# Minibinder variants against a putative Mip protein

The target is a putative Mip protein from Actinomycetes.

Target sequence: MSAVAERISIAMEMVQGCERCLQSHIDAARGLRIGEDEIELARHGTSSGPRYAAMIAYGLQVYREPTIISDEQIEALRSHGFSDREIADVDGLVAPNVLTGGFNLVAGLQSDPGHVA

Starting binder, the first template: MSELARRFRRMVREFRREQGEEAFQRVMANMGRRLLADPELLARLKRLIREAARDPAKRDPLVELFAEMFRAAARMQ

The predicted pose of the binder on its target:
Amino acid sequence: MSAVAERISIAMEMVQGCERCLQSHIDAARGLRIGEDEIELARHGTSSGPRYAAMIAYGLQVYREPTIISDEQIEALRSHGFSDREIADVDGLVAPNVLTGGFNLVAGLQSDPGHVA
Amino acid sequence: MSELARRFRRMVREFRREQGEEAFQRVMANMGRRLLADPELLARLKRLIREAARDPAKRDPLVELFAEMFRAAARMQ
């Protein structure tokens, strides 16, 4: 789950426009040993494998238009082998990524060396 | 950085220092739950973030929304 979560987060940060957030997720993806080709695909909202590509696309849709997620889309993720827990975990990524991006922009929590977590 | 943003940053840092990291993380979690429960609020926040990123002169509305959300979540403790 962590590997697809970081890929989804990379895709979200490309849309949100927080460069520091994007780099942080890229660094985390490298720490999980995700290859550079896959990181580049995640920047474009996809993956080489159809299973991960479906989940990244789902994560982006939750970010962009959460009110139009259908039962058919959820069933499609299940057909790719994702559990309901894994799908719910993706739903849960959106708000933290929005909060972190917004906090970095307005509070400068990552702008001061040694003072910002 | 605007005066409002500076005051917000100070308020958050003082909260973390005085109430501790665990309390801060609970406030952040409460804000996240509120966003998940309120799609229109989440959409508004995303728009304000995009506008503030594009034009620094538009940061104060974002700061005001974050401050309201933070204070409301802090009261839930």

All structures and binding outcomes here are computed, not measured.

(1) The pair p.Leu45Lys and p.Lys46Tyr makes predicted binding weaker. In helix 3 of the template, Leu45 rests on target Val98, while Lys46 lies against target Tyr63 and Val98 and hydrogen-bonds to the Tyr63 backbone. The mutant cannot be placed reliably on the target. A charge beside a valine or a bulky ring at position 46 could each be responsible. The template is kept.

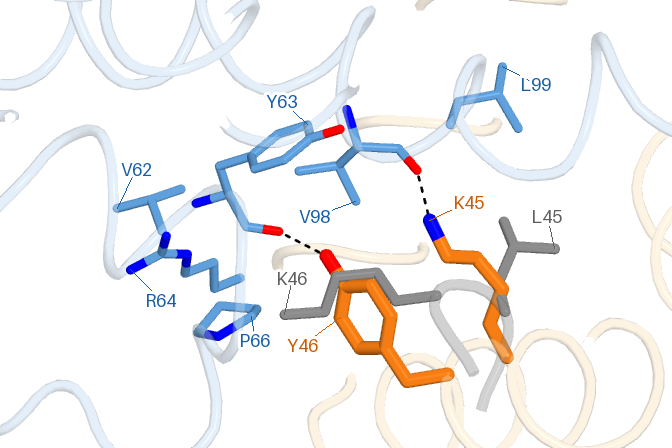
Binder p.Leu45Lys and p.Lys46Tyr near target Tyr63, Val98 and Leu99, with old side chains gray, new ones orange and target residues blue. Here and below, any dashes link polar atoms that lie close in one sampled model; a bond that most other predictions lack is treated as absent in the text.

(2) The p.Leu35Met, p.Ile49Gln mutant is expected to bind less avidly than the template. Leu35, in binder helix 2, covers target Ala95 and Leu99, and Ile49, in helix 3, meets target Val98 and Gly102. The mutant's own contacts are uncertain, but longer, more flexible side chains may fit this nonpolar surface less snugly than branched ones. Neither mutation is retained.

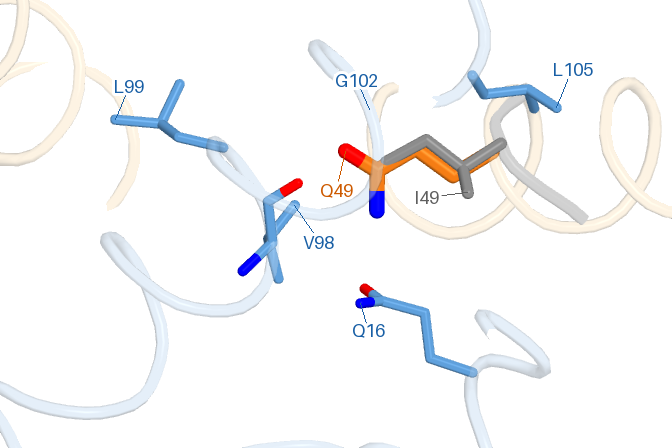
Binder p.Ile49Gln, overlaid on the bound template, near target Gln16, Val98 and Gly102.

(3) Under p.Leu42Lys and p.Leu45Gly, modelled affinity moves downward. Both leucines of binder helix 3 press on target Val98 in the template, and no dependable arrangement emerges without them. Lysine brings a charge to a hydrophobic contact, while glycine removes a side chain and tends to destabilize helices, so either could explain the drop. The template stands.

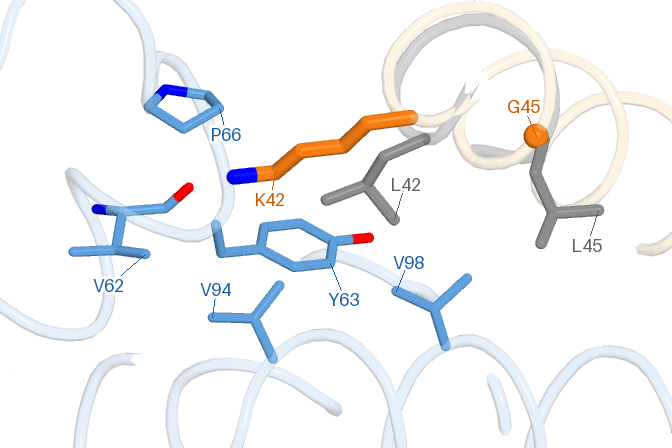
Binder p.Leu42Lys and p.Leu45Gly, overlaid on the bound template, near target Pro66, Val94 and Val98.

(4) With p.Phe8Ala and p.Leu45Phe, predicted target engagement is reduced. Phe8, in binder helix 1, lies against target Phe103 and Val106, which alanine probably cannot reach. At position 45, phenylalanine stays hydrophobic but may be too large for the space beside target Val98. The mutant's placement is unresolved, so both explanations are tentative. The pair is dropped.

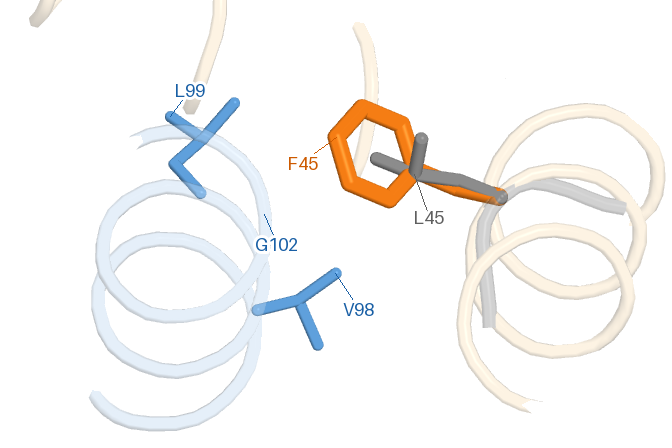
Binder p.Leu45Phe, overlaid on the bound template, near target Val98, Leu99 and Gly102.

(5) Together, p.Arg9Asn and p.Met69Leu are predicted to be roughly binding-neutral. Arg9, in binder helix 1, forms a salt bridge with target Asp112 and a hydrogen bond to the backbone of target Ala107. Asn9 loses both but still touches Ala107. Position 69, in helix 4, has no lasting target contact either way. Elsewhere, binder Ile49 gains target Gln16 and binder Met28 loses target Phe103. The arginine's polar bonds seem dispensable, perhaps because water competes for them. The template is unchanged.

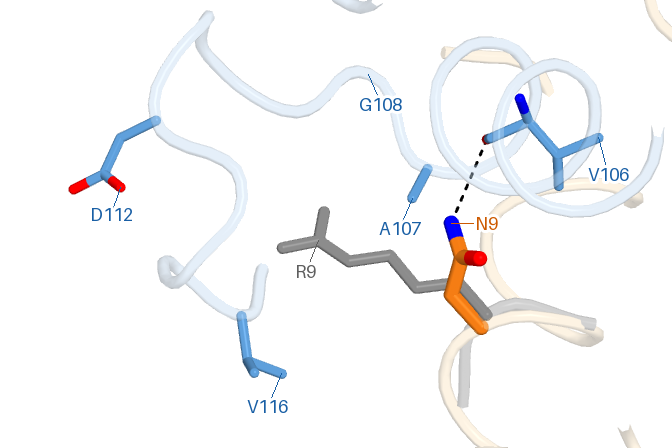
Binder p.Arg9Asn near target Ala107 and Asp112.

(6) On its own, p.Met69Ile makes computed binding essentially no different. Like methionine, isoleucine at this helix 4 position makes no persistent contact with the target, which probably explains the tolerance. Binder Ile49 again picks up target Gln16, with no evident benefit. The mutation is not carried forward.

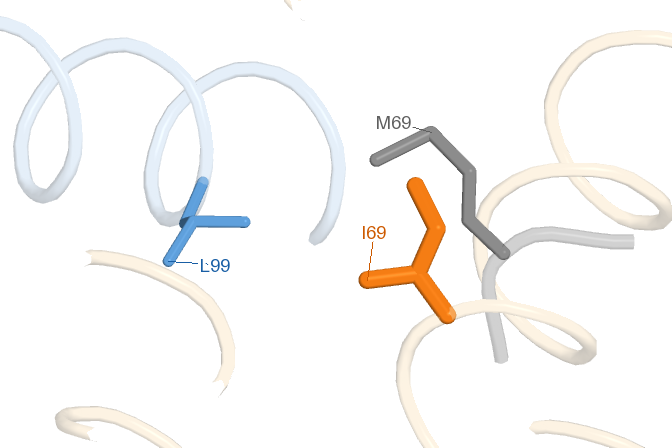
Binder p.Met69Ile shown with target Leu99.

(7) The p.Ala53Asn mutant is expected to bind more avidly than the template. Ala53, in binder helix 3, only grazes target Leu105, and Asn53 brushes both Leu105 and target Gln16. Elsewhere, binder Phe24 now meets target Phe103 and binder Arg59 meets Leu105. An amide may suit the polar neighbourhood of Gln16, although such faint local contacts do not fully explain the gain. This mutant becomes the template.

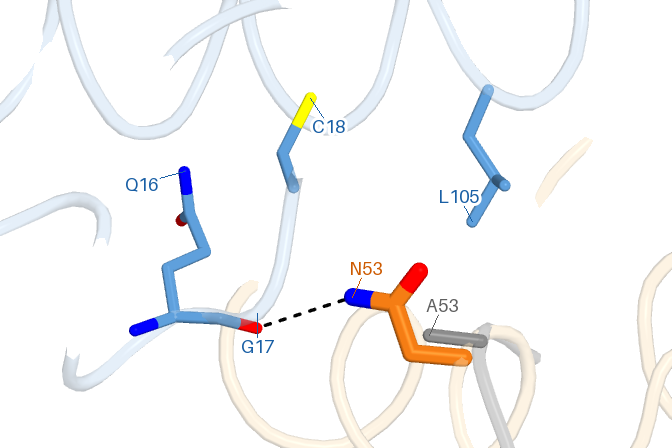
Binder p.Ala53Asn near target Gln16, Gly17 and Leu105.

(8) Under p.Leu62Tyr and p.Phe66Gly, predicted affinity moves sharply downward. In binder helix 4, Leu62 touches target Val106, and Phe66 spreads across target Leu99, Gly102, Phe103 and Val106. The mutant yields no trustworthy complex. Glycine probably leaves a hole over this hydrophobic patch and tyrosine may crowd its edge, but their effects cannot be separated. The template is kept.

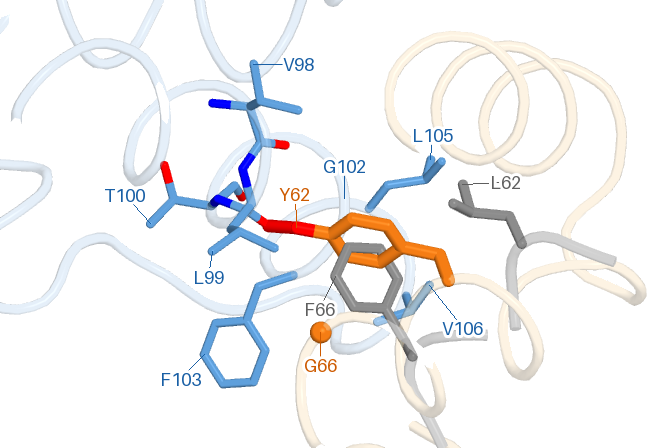
Binder p.Leu62Tyr and p.Phe66Gly near target Leu99, Gly102, Phe103 and Val106.

(9) The combination of p.Ala5Gln and p.Lys46Ala greatly improves modelled target engagement. In binder helix 1, Ala5 hardly reaches target Val106, whereas Gln5 lies against it and hydrogen-bonds to its backbone. In helix 3, Ala46 still touches target Tyr63 but gives up the lysine's backbone hydrogen bond there and its contact with target Val98. Binder Phe24, Pro39 and Leu42 gain target Leu109, Pro66 and Ala95, respectively, while binder Arg9 loses its hydrogen bond to target Ala107 and binder Arg59 leaves target Leu105. Glutamine may anchor helix 1 and alanine may let helix 3 settle, though neither is tested alone. Both enter the template.

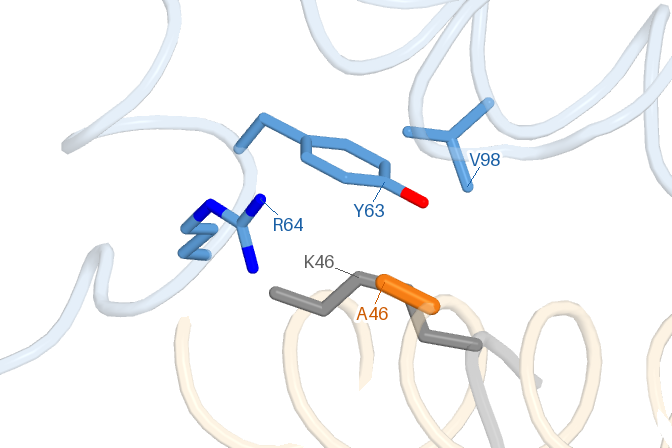
Binder p.Lys46Ala near target Tyr63, Arg64 and Val98.

(10) The pair p.Met28Trp and p.Leu45Pro is a predicted loss for binding. In binder helix 2, Trp28 keeps the methionine's contacts with target Leu99 and Phe103 and adds target Thr100 and Ser111. Binder Pro45 still touches target Val98. Other contacts appear, including a hydrogen bond from binder Gln5 to the target Leu105 backbone, although binder Phe24 loses target Leu109. The contacts do not account for the decline. Proline lacks the backbone NH that a helix relies on, so strain in helix 3 is plausible. Neither mutation is kept.

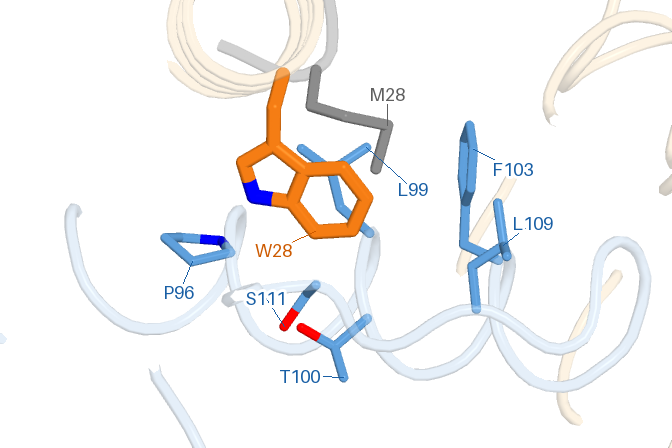
Binder p.Met28Trp near target Leu99, Thr100, Phe103 and Ser111.

(11) The modelled grip of the p.Phe24Ile, p.Pro39Val mutant neither tightens nor loosens appreciably. Phe24, in binder helix 2, rests on target Phe103 and Leu109, while Ile24 only skims Leu109. In helix 3, Val39 meets target Thr67 where Pro39 meets target Pro66. Gains elsewhere may offset the missing ring: binder Gln5 bonds to the target Leu105 backbone, and binder Ala46 and Arg59 reach target Val98 and Leu105, respectively. The template stands.

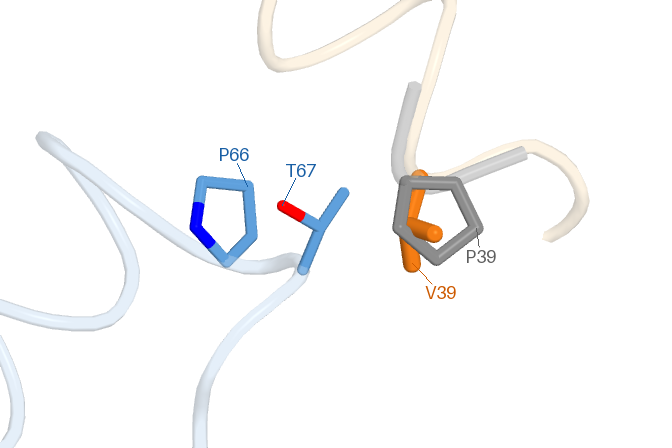
Binder p.Pro39Val near target Pro66 and Thr67.

(12) Combining p.Ala52Gly with p.Phe66Met makes predicted binding stronger. Position 52, in binder helix 3, scarcely meets target Leu105 before or after. In helix 4, Met66 retains target Gly102 and Phe103 but lets go of Leu99 and Val106. Binder Ile49 gains target Gly101, binder Asn53 and Arg59 settle against Leu105, and binder Phe8 loses Phe103. A flexible hydrophobic side chain at 66, less bulk at 52, or both may let the helices seat more closely. This mutant becomes the template.

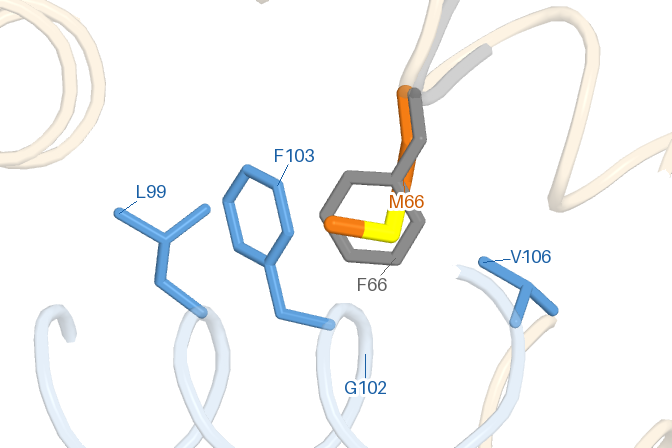
Binder p.Phe66Met near target Leu99, Gly102, Phe103 and Val106.

(13) The p.Asn53Gln mutant is expected to bind much as the template does. In the current template, binder Asn53 hydrogen-bonds to the backbone of target Gln16 and lies against target Gly17 and Leu105. The longer glutamine keeps the packing without the bond, suggesting that this bond is not essential. Asn53 stays.

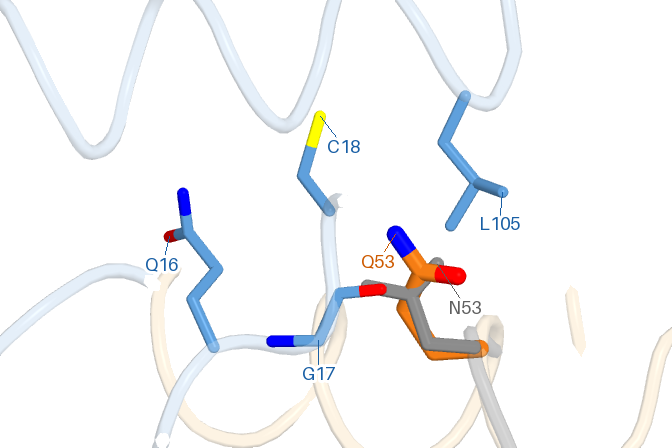
Binder p.Asn53Gln near target Gln16, Gly17 and Leu105.

(14) Under p.Arg50Ile and p.Asn53Thr, computed affinity falls steeply. Arg50, in binder helix 3, lies along target Val15 and Gln16 and hydrogen-bonds to target Tyr63, whereas Ile50 holds no stable contact. Binder Thr53 loses target Gln16 and Gly17 and only grazes Leu105. Binder Pro39 and Glu40 also leave target Thr67, and binder Ile49 leaves target Gly101. New contacts from binder Phe8 to target Phe103 and binder Met66 to target Val106 do not compensate. The beta-branched replacements probably lack the reach or shape to secure helix 3. Both are dropped.

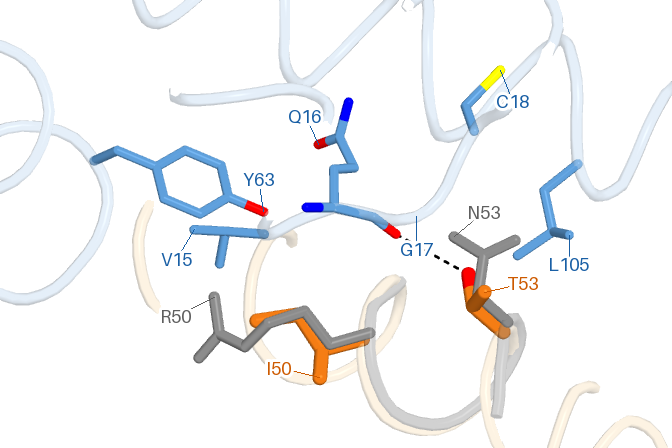
Binder p.Arg50Ile and p.Asn53Thr near target Val15, Gln16, Gly17, Tyr63 and Leu105.

(15) With p.Glu40Ser, predicted target engagement is comparable to the template's. Glu40, in binder helix 3, leans on target Thr67, which the shorter serine hardly reaches, while binder Arg50 adds packing against target Tyr63. Neither the glutamate's charge nor its length appears to matter much. The template is unchanged.

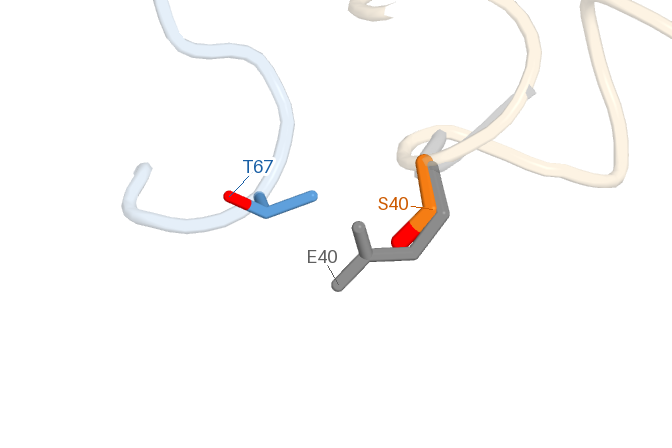
Binder p.Glu40Ser near target Thr67.

(16) Together, p.Glu40Arg and p.Ile49Thr are about binding-neutral in the predictions. Binder Arg40 makes only glancing contact with target Thr67. Binder Thr49 keeps the isoleucine's contacts with target Gln16 and Gly102 but loses Val98 and Gly101. Binder Leu45 and Met66 gain target Leu99, and target Phe103 gains binder Phe8 while losing binder Met31. Threonine shares isoleucine's branching, and the repacking may make up for its smaller size. The template is kept.

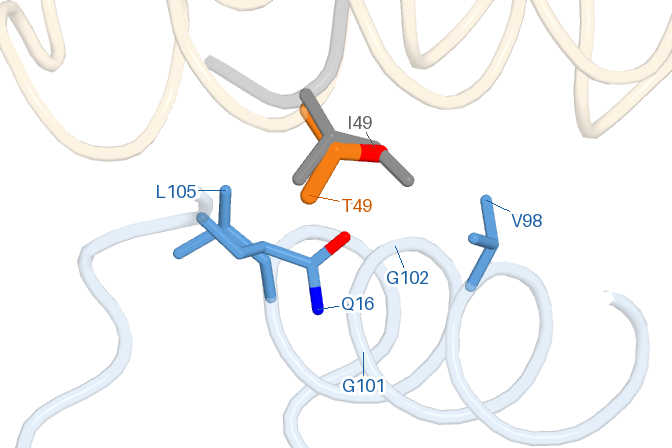
Binder p.Ile49Thr near target Gln16, Val98, Gly101 and Gly102.

The best design overall is mutant 12, which carries p.Ala5Gln, p.Lys46Ala, p.Ala52Gly, p.Ala53Asn and p.Phe66Met. Its predicted binding is far better than that of the starting binder, and its interface is modelled with confidence.

Final sequence: MSELQRRFRRMVREFRREQGEEAFQRVMANMGRRLLADPELLARLARLIREGNRDPAKRDPLVELMAEMFRAAARMQ

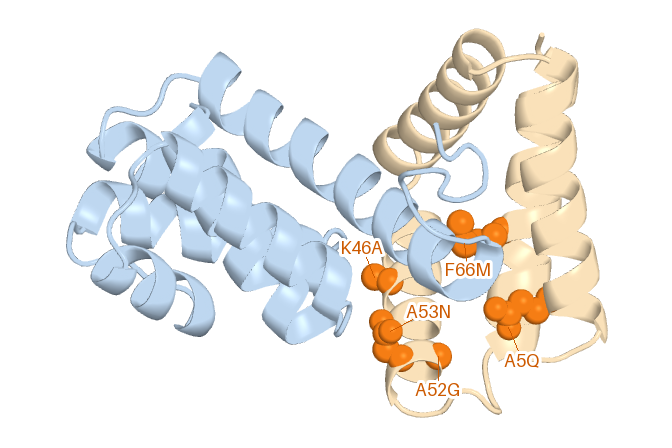
The whole final complex, with the target pale blue, the binder pale orange and side chains that differ from the start as orange spheres.

For this target, the predictions favor hydrophobic cover over the helix running through target Ala95, Val98, Leu99, Gly102, Phe103 and Val106. The binder supplies it with Phe8 and Val12 in helix 1; Met28, Met31, Leu35 and Leu36 in helix 2; Leu42, Leu45 and Ile49 in helix 3; and Leu62, Val63, Met66 and Phe70 in helix 4. Binder position 66 appears to need a substantial nonpolar side chain, with methionine favored in combination with Gly52. Position 49 suits a beta-branched residue.

Around that core, the predictions favor polar side chains that can also pack: binder Gln5 on target Val106, introduced together with a small Ala46; binder Arg50 between target Val15, Gln16 and Tyr63; and asparagine or glutamine at binder position 53 against target Gly17 and Leu105. Only p.Ala53Asn shows its predicted benefit in isolation. Binder positions 9, 24, 39, 40 and 69 tolerate the substitutions tried.

The predictions disfavor lysine at binder positions 42 and 45, glycine at 45 and 66, proline at 45, new aromatic bulk at 45, 46 or 62, glutamine at 49, truncation of Phe8, and beta-branched residues at 50 and 53. Each of these cautions comes from a double mutant, so the cost of any single mutation remains an inference.